# Editing a minibinder against an Arf-GAP domain

This site on an Arf-GAP domain-containing protein poses a problem of mixed chemistry. Several arginines share the surface with small polar residues, exposed loop backbone and a few hydrophobic side chains. Arginine can pair with a carboxylate through its charged tip or pack against carbon along its stem, so a binder has to balance charge, shape and the cost of taking polar groups out of water.

Target sequence: MAAGAGGRKPGSPRDAESEVWSRRVRDLVGSGPGNRLCFECGQRGVTYVDITLGSFVCTGCSGALRGLNPPHRVKSISMTTFTESEVLFLQSRGNEACRKVWLGSFDPRTSLLPDSRDPQKVKEFLQEKYEKKRWEGC

Starting binder sequence: SKRAEKMKKKLFKKYKAGFLKALIAEQEYYKNKGNYKDEPFPILKSEEEWYKYFLDFLDINKGYLDEELAQ

The predicted pose of the binder on its target:
């Protein structure tokens, strides 16, 4: 986690460059539009990034994203490290941009975001979104 | 402040309980799947490690504690 090659524990030593990039990711959660809420379920409490898409998500949704086919790559903000290229990617994307791509035709009058407390419903929703591309915009 | 510290302890217990619940559910669905093994979920062994992780959560989600105090 908070390391390039795998999960470092919170509080483990990091090299100085890695700490700069990890700080930048934390700042993106607070500063980017929509990044303070999980992109997948809308709950407050972002803990992971989906580095495949460039979105910010909660712990439960990060696990469901790993289970997709193909799986998404997710990284814990507090327990992994980030490279400059990963930070620039996250900065150029974020939840607002991902919404336009993956929920561009999503209508809240006819569809609901999943309840984060129900892992099976989260998984089913993410399969509709990403494997079937049900709400993909252009 | 004394009120802020009391709220932090309350939120820590809620955070830890919620995280453990999510971790257990995910492990049951994704055991032995390749990507899960390559970027493992954190396995924290002590209350102290959990509390450090919770402090990181508050740093990532700035304003969370203040919002809870304002309720």
């Amino acid at each position: 986690m908070a390391a390039g090659a795998g999960g470092r524990k919170p509080g483990s030593p990091r090299d100085a460059e890695s700490e700069v990039w990890s700080r930048r990711v934390r700042d993106l959660v607070g500063s980017g539009p929509g990044n303070r809420l999980c992109f997948e379920c809308g709950q407050r409490g972002v803990t992971y990034v989906d580095i495949t898409l460039g979105s910010f998500v909660c712990t439960g949704c990060s696990g469901a994203l790993r289970g997709l086919n193909p799986p998404h790559r997710v990284k814990s903000i507090s327990m992994t490290t980030f490279t400059e290229s990963e930070v620039l990617f996250l900065q150029s994307r974020g939840n607002e941009a991902c919404r336009k791509v993956w929920l561009g035709s999503f209508d809240p009058r006819t569809s609901l975001l999943p309840d984060s407390r129900d892992p099976q419903k989260v998984k089913e929703f993410l399969q509709e979104k990403y494997e079937k591309k049900r709400w993909e915009g252009c | 402040s004394k009120r802020a510290e009391k709220m932090k302890k309350k939120l820590f217990k809620k955070y830890k309980a919620g995280f453990l619940k999510a971790l257990i559910a995910e492990q049951e669905y994704y055991k032995n799947k390749g990507n899960y093994k390559d970027e493992p979920f954190p396995i924290l062994k002590s209350e102290e490690e959990w509390y450090k992780y919770f402090l990181d959560f508050l740093d990532i989600n700035k304003g969370y504690l203040d919002e809870e105090l304002a309720q």

The binder has three helices, and each mutant is built on and compared with the working design, the best one so far. Every structure here is modelled, and every outcome is a prediction drawn from those models rather than a measurement.

## Lys14Glu + Tyr29Phe

Under Lys14Glu + Tyr29Phe, the interface is predicted to become stronger. Both edits lie in helix 1, where position 14 makes no lasting contact as either residue. Tyr29 also stays off the target, whereas Phe29 packs against target Arg66, perhaps because the ring is easier to bury without its hydroxyl.

The binder also shifts. Its Glu39 trades a backbone hydrogen bond to target Arg66 for a salt bridge, its Asp56 gains a hydrogen bond to target Ser78, and its Tyr64 reaches target Gly45. Binder Phe41 and Pro42 leave target Tyr48 and Met79, respectively. Neither edit is tested alone, so the gain belongs to the pair, and both are carried forward.

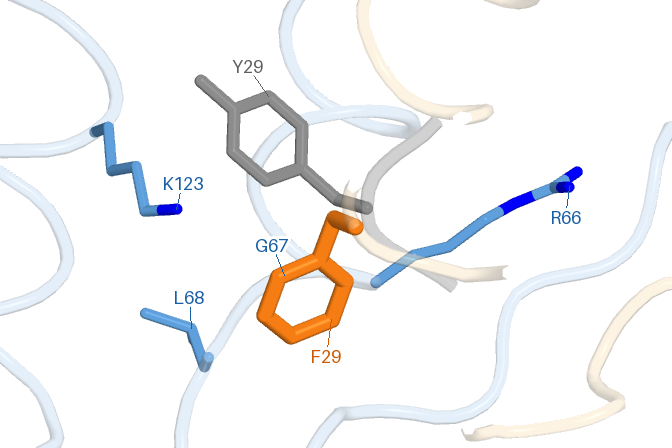
Tyr29Phe with the old binder laid onto the new pose, showing the old side chain in gray, the new one in orange and target Arg66, Gly67, Leu68 and Lys123 in blue. Here and below, any dashes link polar atoms that lie close in one sampled model; the discussion ignores those that don't recur across predictions.

## Glu39Tyr

Checked in silico, Glu39Tyr looks like a severe downgrade. Glu39, in the loop after helix 1, packs against and hydrogen-bonds to target Tyr48 and forms a salt bridge with target Arg66. Tyrosine removes the charge and adds bulk, either of which could matter, but the mutant cannot be placed reliably on the target, so its contacts are unknown. Glu39 stays.

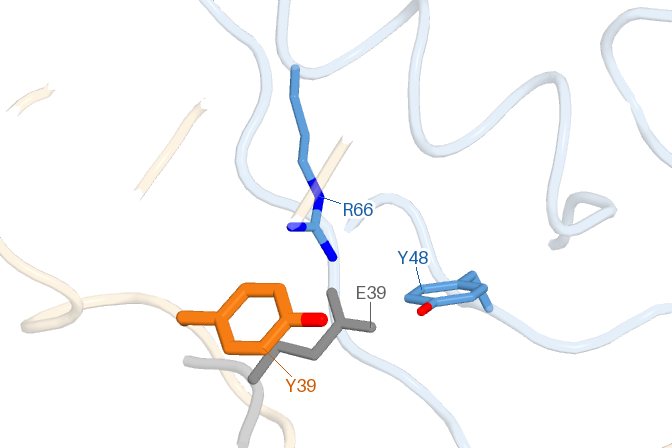
Glu39Tyr laid onto the earlier design's pose, with target Tyr48 and Arg66.

## Phe19Met

With Phe19Met, the complex is expected to form more readily. In helix 1, Phe19 rests against target Tyr48, Thr59 and Met79, and methionine keeps these partners while adding target Thr47. A flexible hydrophobic chain probably follows this uneven surface better than a rigid ring.

Binder Leu23 also meets target Met79, while binder Ala22 and Glu26 leave target Thr59 and Gly63, respectively. The salt bridge from binder Glu39 to target Arg66 disappears too, which suggests that it is dispensable. Met19 joins the working design.

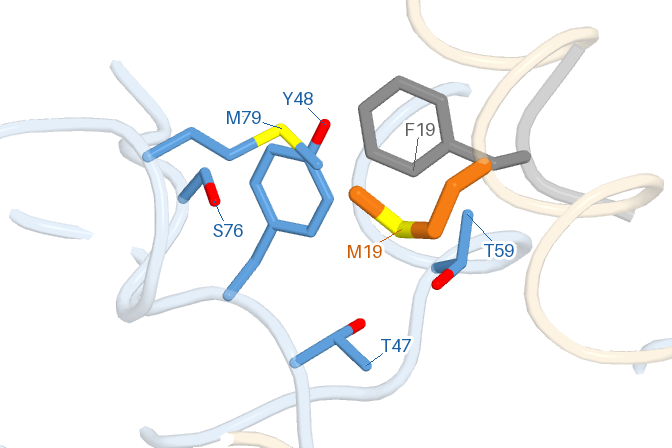
Phe19Met among target Thr47, Tyr48, Thr59, Ser76 and Met79.

## Asp59Glu

The Asp59Glu mutant keeps about the same predicted affinity. This helix 2 aspartate pairs with target Arg23 and Arg26 in the starting design, but has no persistent partner in the working design. The longer glutamate finds none either and is not adopted.

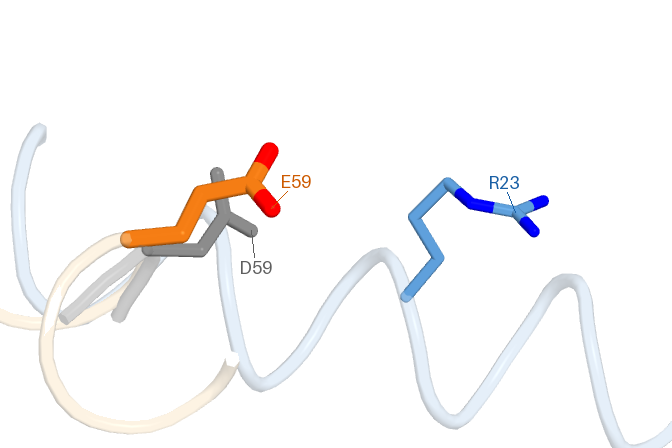
Asp59Glu with target Arg23.

## Asn61Gln

Under Asn61Gln, the modelled interface becomes much weaker. Asn61, in the loop between helices 2 and 3, lies against target Gly45 and hydrogen-bonds to the backbone of target Val46. Glutamine does the same, and the only contact lost is between binder Lys45 and target Met79. The contacts do not explain so large a penalty, though the extra methylene may strain a close fit. Asn61 is retained.

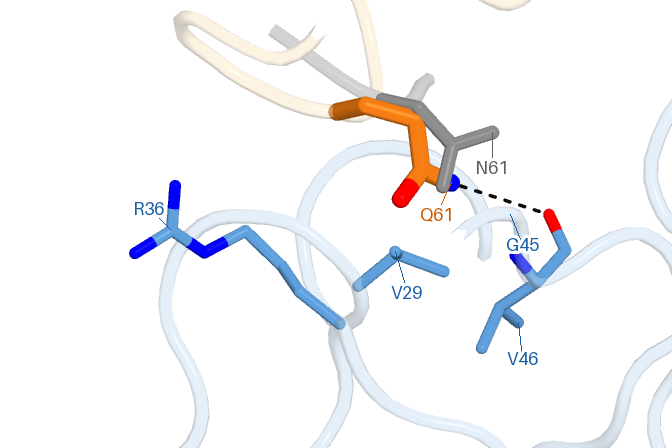
Asn61Gln with target Val29, Arg36, Gly45 and Val46.

## Asn61Tyr

In silico, Asn61Tyr looks like a large downgrade. Tyrosine preserves the contact with target Gly45 and a hydrogen bond to the Val46 backbone, and adds packing against target Val29, Arg36 and Val46. However, the binder moves, and its Tyr64 loses target Gly45. Together with the glutamine result, this suggests that position 61 needs a short side chain, and that touching more of the target does not make up for excess length. The edit is dropped.

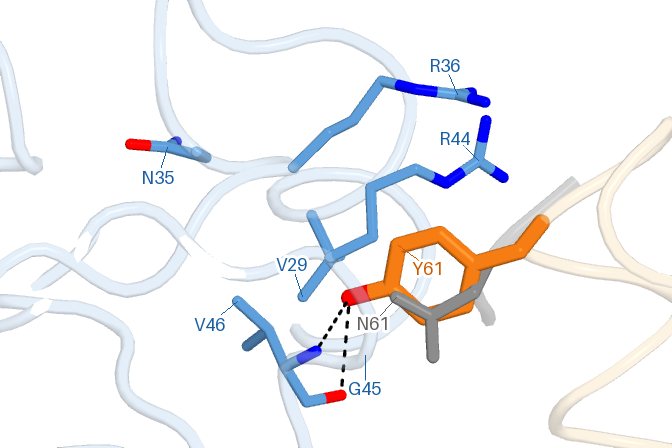
Asn61Tyr with target Val29, Asn35, Arg36, Arg44, Gly45 and Val46.

## Tyr36Leu + Lys45Phe

With Tyr36Leu + Lys45Phe, the complex is predicted to form about as readily as before. Both positions sit in the loop between helices 1 and 2. Position 36 holds no regular contact in either form, while binder position 45 exchanges target Met79 for target Pro10. One packing contact may simply offset the other, although the edits are not separated. Neither is kept.

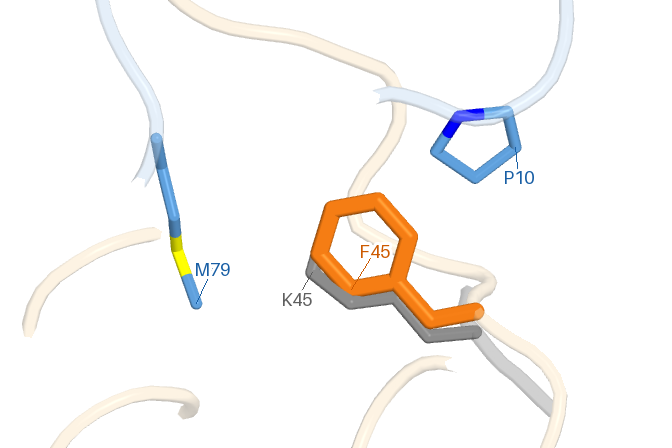
Lys45Phe with target Pro10 and Met79.

## Phe29Asp

The Phe29Asp mutant roughly holds its computed affinity. The helix 1 ring lies against target Arg66 and Pro71. Aspartate gives up the proline but stays against the arginine and forms a salt bridge with it. Charge pairing appears to compensate for the lost ring, so this arginine can be met in either way. The working design keeps Phe29.

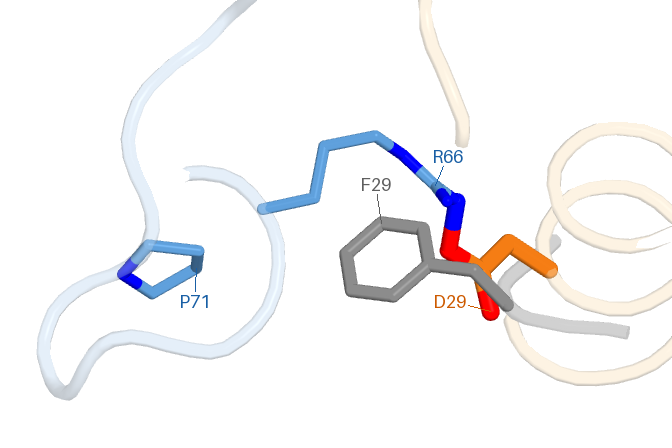
Phe29Asp with target Arg66 and Pro71.

## Phe57His

Under Phe57His, the interface is expected to weaken sharply. Phe57, in helix 2, covers target Gly45 and Thr47, but histidine touches only the glycine. Elsewhere, binder Leu44 replaces Lys45 against target Met79. Glycine leaves the backbone open to a flat ring, and the smaller, more polar imidazole probably covers this patch less well. Phe57 stays.

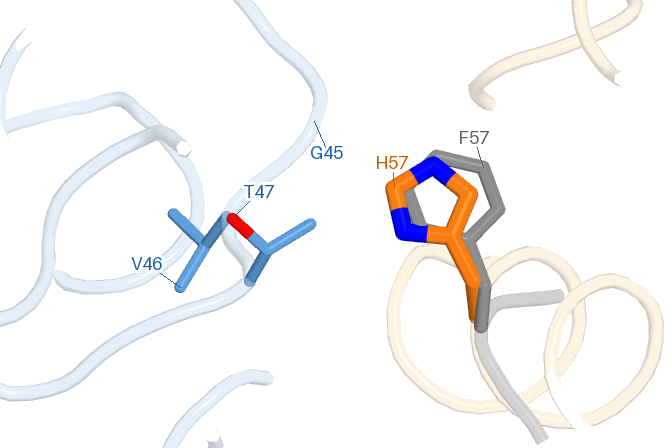
Phe57His with target Gly45, Val46 and Thr47.

## Asp56Glu + Asp59Glu

Checked computationally, Asp56Glu + Asp59Glu looks like a wash. In helix 2, Glu56 preserves the aspartate's salt bridge to target Arg26 and hydrogen bond to target Ser78, and adds packing against the arginine. Position 59 remains unengaged. A carboxylate of either length seems to serve at 56, plausibly because arginine is flexible enough to adjust. The pair is not carried forward.

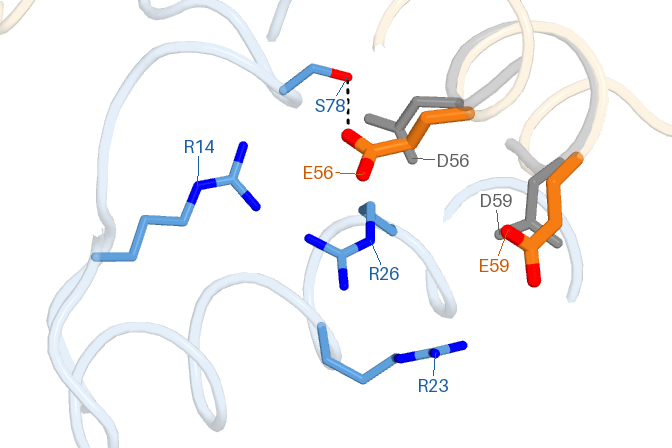
Asp56Glu + Asp59Glu with target Arg14, Arg23, Arg26 and Ser78.

## Phe57Leu

With Phe57Leu, the complex is predicted to form far less readily. Leucine keeps target Thr47 but loses Gly45, the reverse of histidine. The binder repositions, bringing its Phe41 onto target Tyr48 and its Pro42 onto target Met79, while its Met19, Lys45 and Glu67 lose packing against target Thr47, Met79 and Arg44, respectively. Neither hydrophobicity nor a ring alone appears sufficient, and the likely need is a broad nonpolar face that spans the patch. Phe57 is retained.

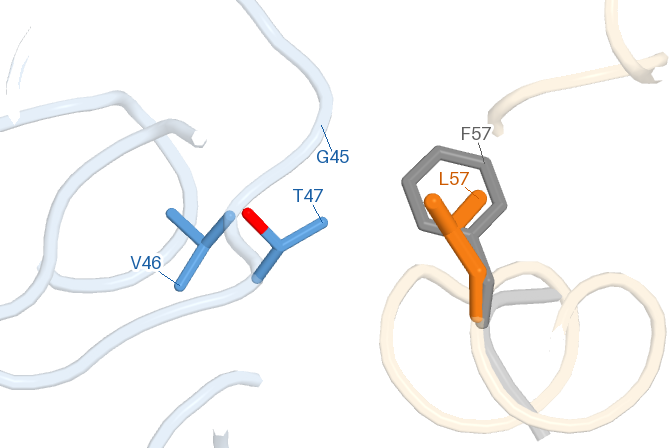
Phe57Leu with target Gly45, Val46 and Thr47.

## Glu68Ala

The Glu68Ala mutant keeps essentially the same modelled affinity. Alanine removes a salt bridge from helix 3 to target Arg44 and puts nothing in its place. That ion pair may be worth little in competition with water, especially as binder Glu67 also pairs with this arginine. The working design is unchanged.

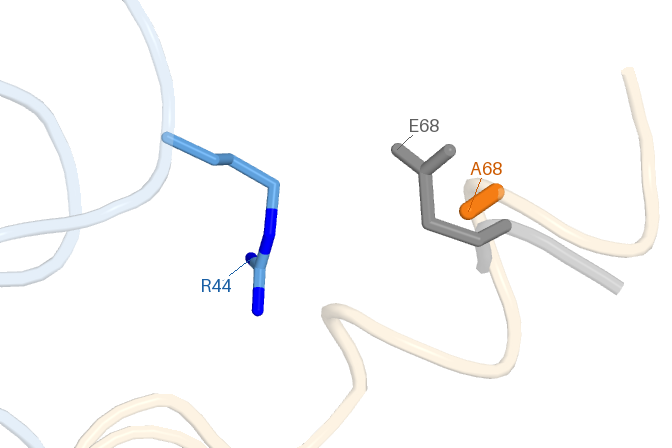
Glu68Ala with target Arg44.

## Asn35Leu

Under Asn35Leu, the predicted interface is neither stronger nor weaker. This binder loop position has no sustained contact with the target before or after, which probably accounts for its tolerance. Binder Tyr30 picks up target Arg66 without evident benefit, and the edit is set aside.

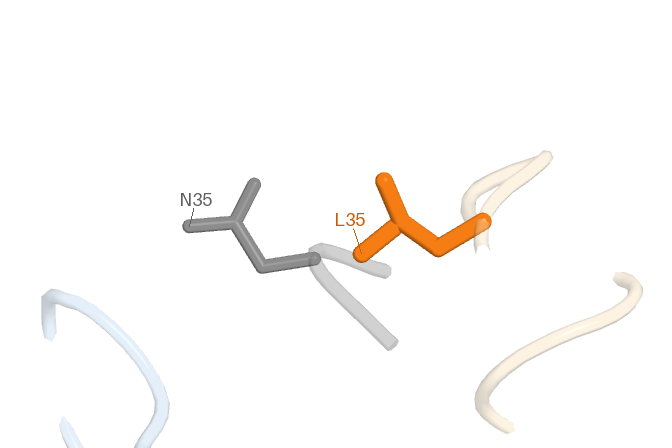
Asn35Leu with the old binder laid onto the new pose and no target residue near enough to draw.

## Glu67Leu

In silico, Glu67Leu comes out about even. Glu67, in helix 3, both packs against target Arg44 and pairs with its charge. Leucine retains only the packing, and binder Tyr30 again reaches target Arg66. The charge at 67 seems optional, at least with binder Glu68 present. The edit is not adopted.

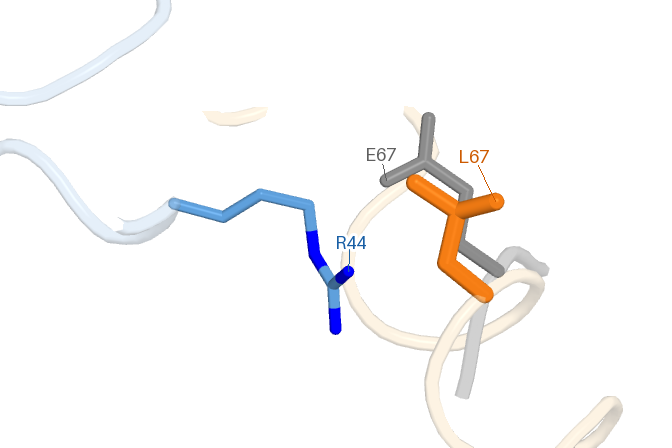
Glu67Leu with target Arg44.

## Phe41Pro

With Phe41Pro, the modelled complex forms more readily. In the working design, this loop phenylalanine touches only target Met79. Proline lies against both Met79 and Thr80 of the target, while binder Lys45 releases the methionine. The compact ring may fit this target loop more closely, and its restricted backbone may also steady the binder's own loop. Pro41 enters the working design.

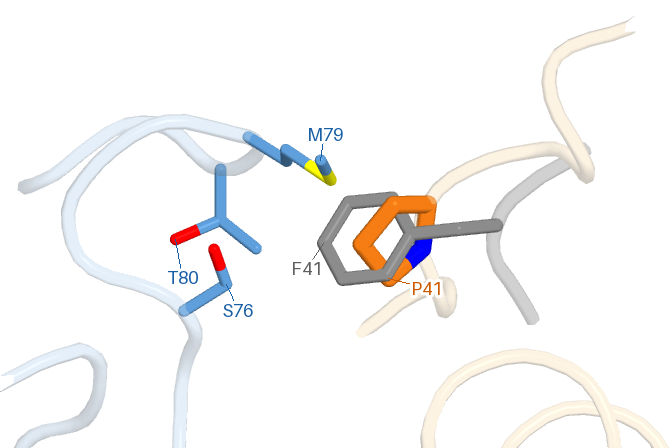
Phe41Pro with target Ser76, Met79 and Thr80.

## Glu26Trp + Glu67Leu

The Glu26Trp + Glu67Leu mutant loses predicted affinity. Glu26, in helix 1, hydrogen-bonds to target Tyr48 and packs against both that tyrosine and target Arg66. Tryptophan keeps the arginine and reaches target Thr80, but abandons the tyrosine. Binder Pro41 loses target Met79 and Thr80, although binder Ile60 gains target Ile77. Leu67 again touches target Arg44 without a salt bridge.

Because Glu67Leu alone is neutral in the previous working design, tryptophan is the likelier cause, perhaps by removing a hydrogen bond and crowding out the proline. It is not tested alone, however. Neither edit is kept.

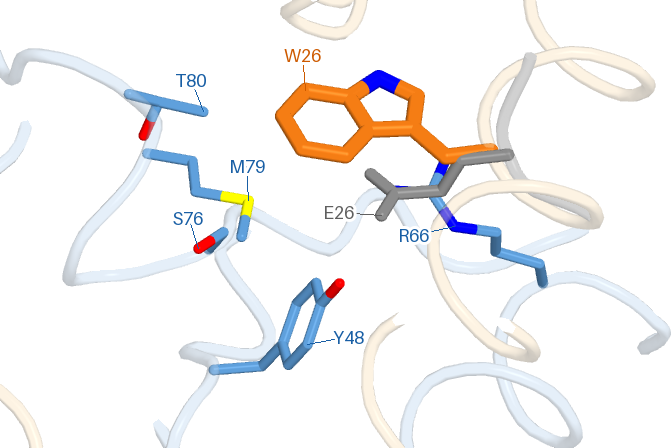
Glu26Trp with target Tyr48, Arg66, Ser76, Met79 and Thr80.

## Glu67Asp

Under Glu67Asp, the computed interface stays about as strong. The shorter acid preserves both the packing and the salt bridge with target Arg44, suggesting that this part of helix 3 does not demand an exact reach. Glu67 remains.

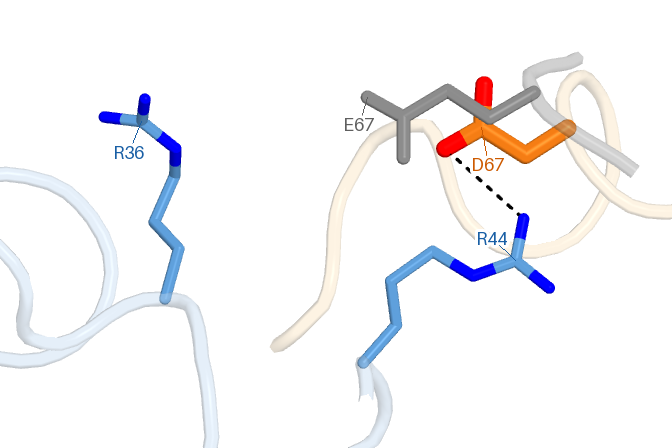
Glu67Asp with target Arg36 and Arg44.

## Tyr15Arg

Checked in silico, Tyr15Arg makes little difference. In helix 1, tyrosine only grazes target Thr47 and Met79, and arginine just brushes target Gly45, Thr47 and Thr59. Binder Leu44, Asp56 and Ile60 gain packing against target Met79, Arg26 and Ile77, respectively. Meanwhile, binder Met19 loses target Thr47 and Thr59, and binder Tyr53 loses target Ser78. These changes may cancel, and Tyr15 stays.

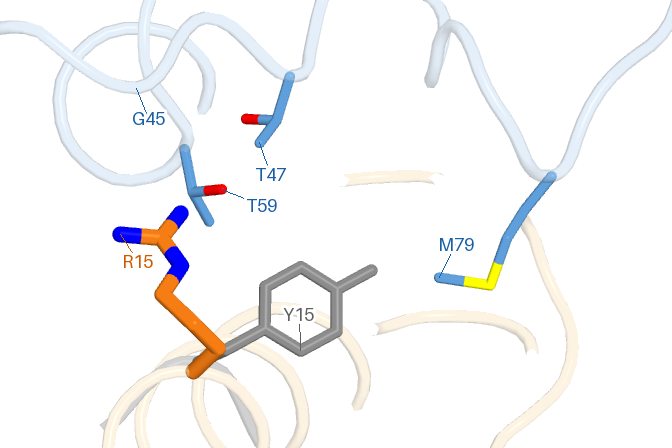
Tyr15Arg with target Gly45, Thr47, Thr59 and Met79.

## Glu67Val

With Glu67Val, the complex is expected to form about as readily. Valine gives up the salt bridge but still lies against target Arg44. Every side chain tried at binder position 67 keeps that packing, and acidic and hydrophobic ones fare alike. The edit is not carried forward.

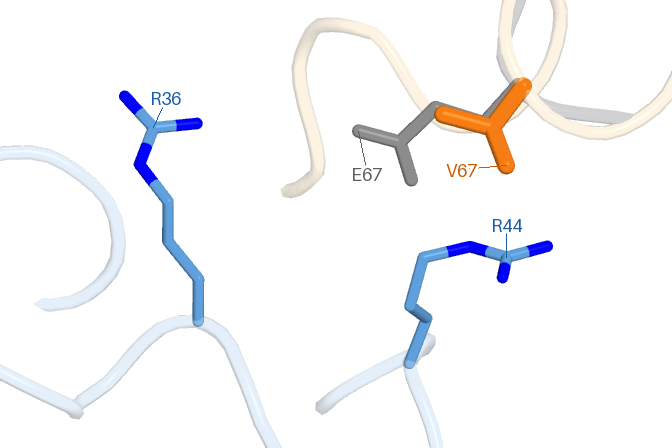
Glu67Val with target Arg36 and Arg44.

## Lys14Glu + Phe19Met + Tyr29Phe + Phe41Pro

The best design overall carries these four edits and is predicted to bind far better than the start, with a confidently modelled interface.

Final binder sequence: SKRAEKMKKKLFKEYKAGMLKALIAEQEFYKNKGNYKDEPPPILKSEEEWYKYFLDFLDINKGYLDEELAQ

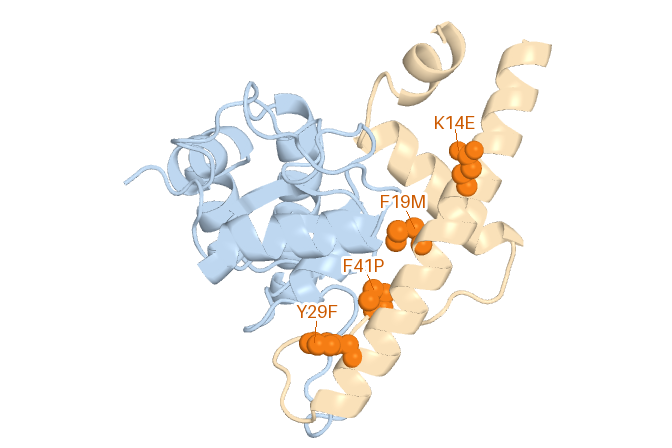
The whole final complex, with the target in pale blue, the binder in pale orange and the side chains that differ from the start as orange spheres.

## What this target wants from a binder

The predictions favor a close fit along target Gly45 to Tyr48. The binder does best with a broad nonpolar ring at 57, a short amide at 61 that bonds to the target backbone, and a flexible hydrophobic chain at 19. Against target Met79 and Thr80, proline is preferred to phenylalanine at binder position 41. Binder Leu23, Trp50 and Tyr53 also surround that methionine, while binder Ile60 rests on target Arg26 and Val29, and binder Tyr64 on target Arg44 and Gly45, though none of these is tested by an edit.

The modelled contacts with the target's arginines allow more freedom. Binder position 29 can meet Arg66 with a ring or an acid, and position 56 can meet Arg26 with either acid. Beside target Arg44, either binder glutamate, 67 or 68, can lose its charge, but removing both is untested.

The predictions argue against lengthening binder Asn61 or replacing Phe57 with something smaller. They also disfavor tyrosine in place of binder Glu39, even though that glutamate is not among the final contacts, and, less certainly, tryptophan in place of binder Glu26, which hydrogen-bonds to target Tyr48.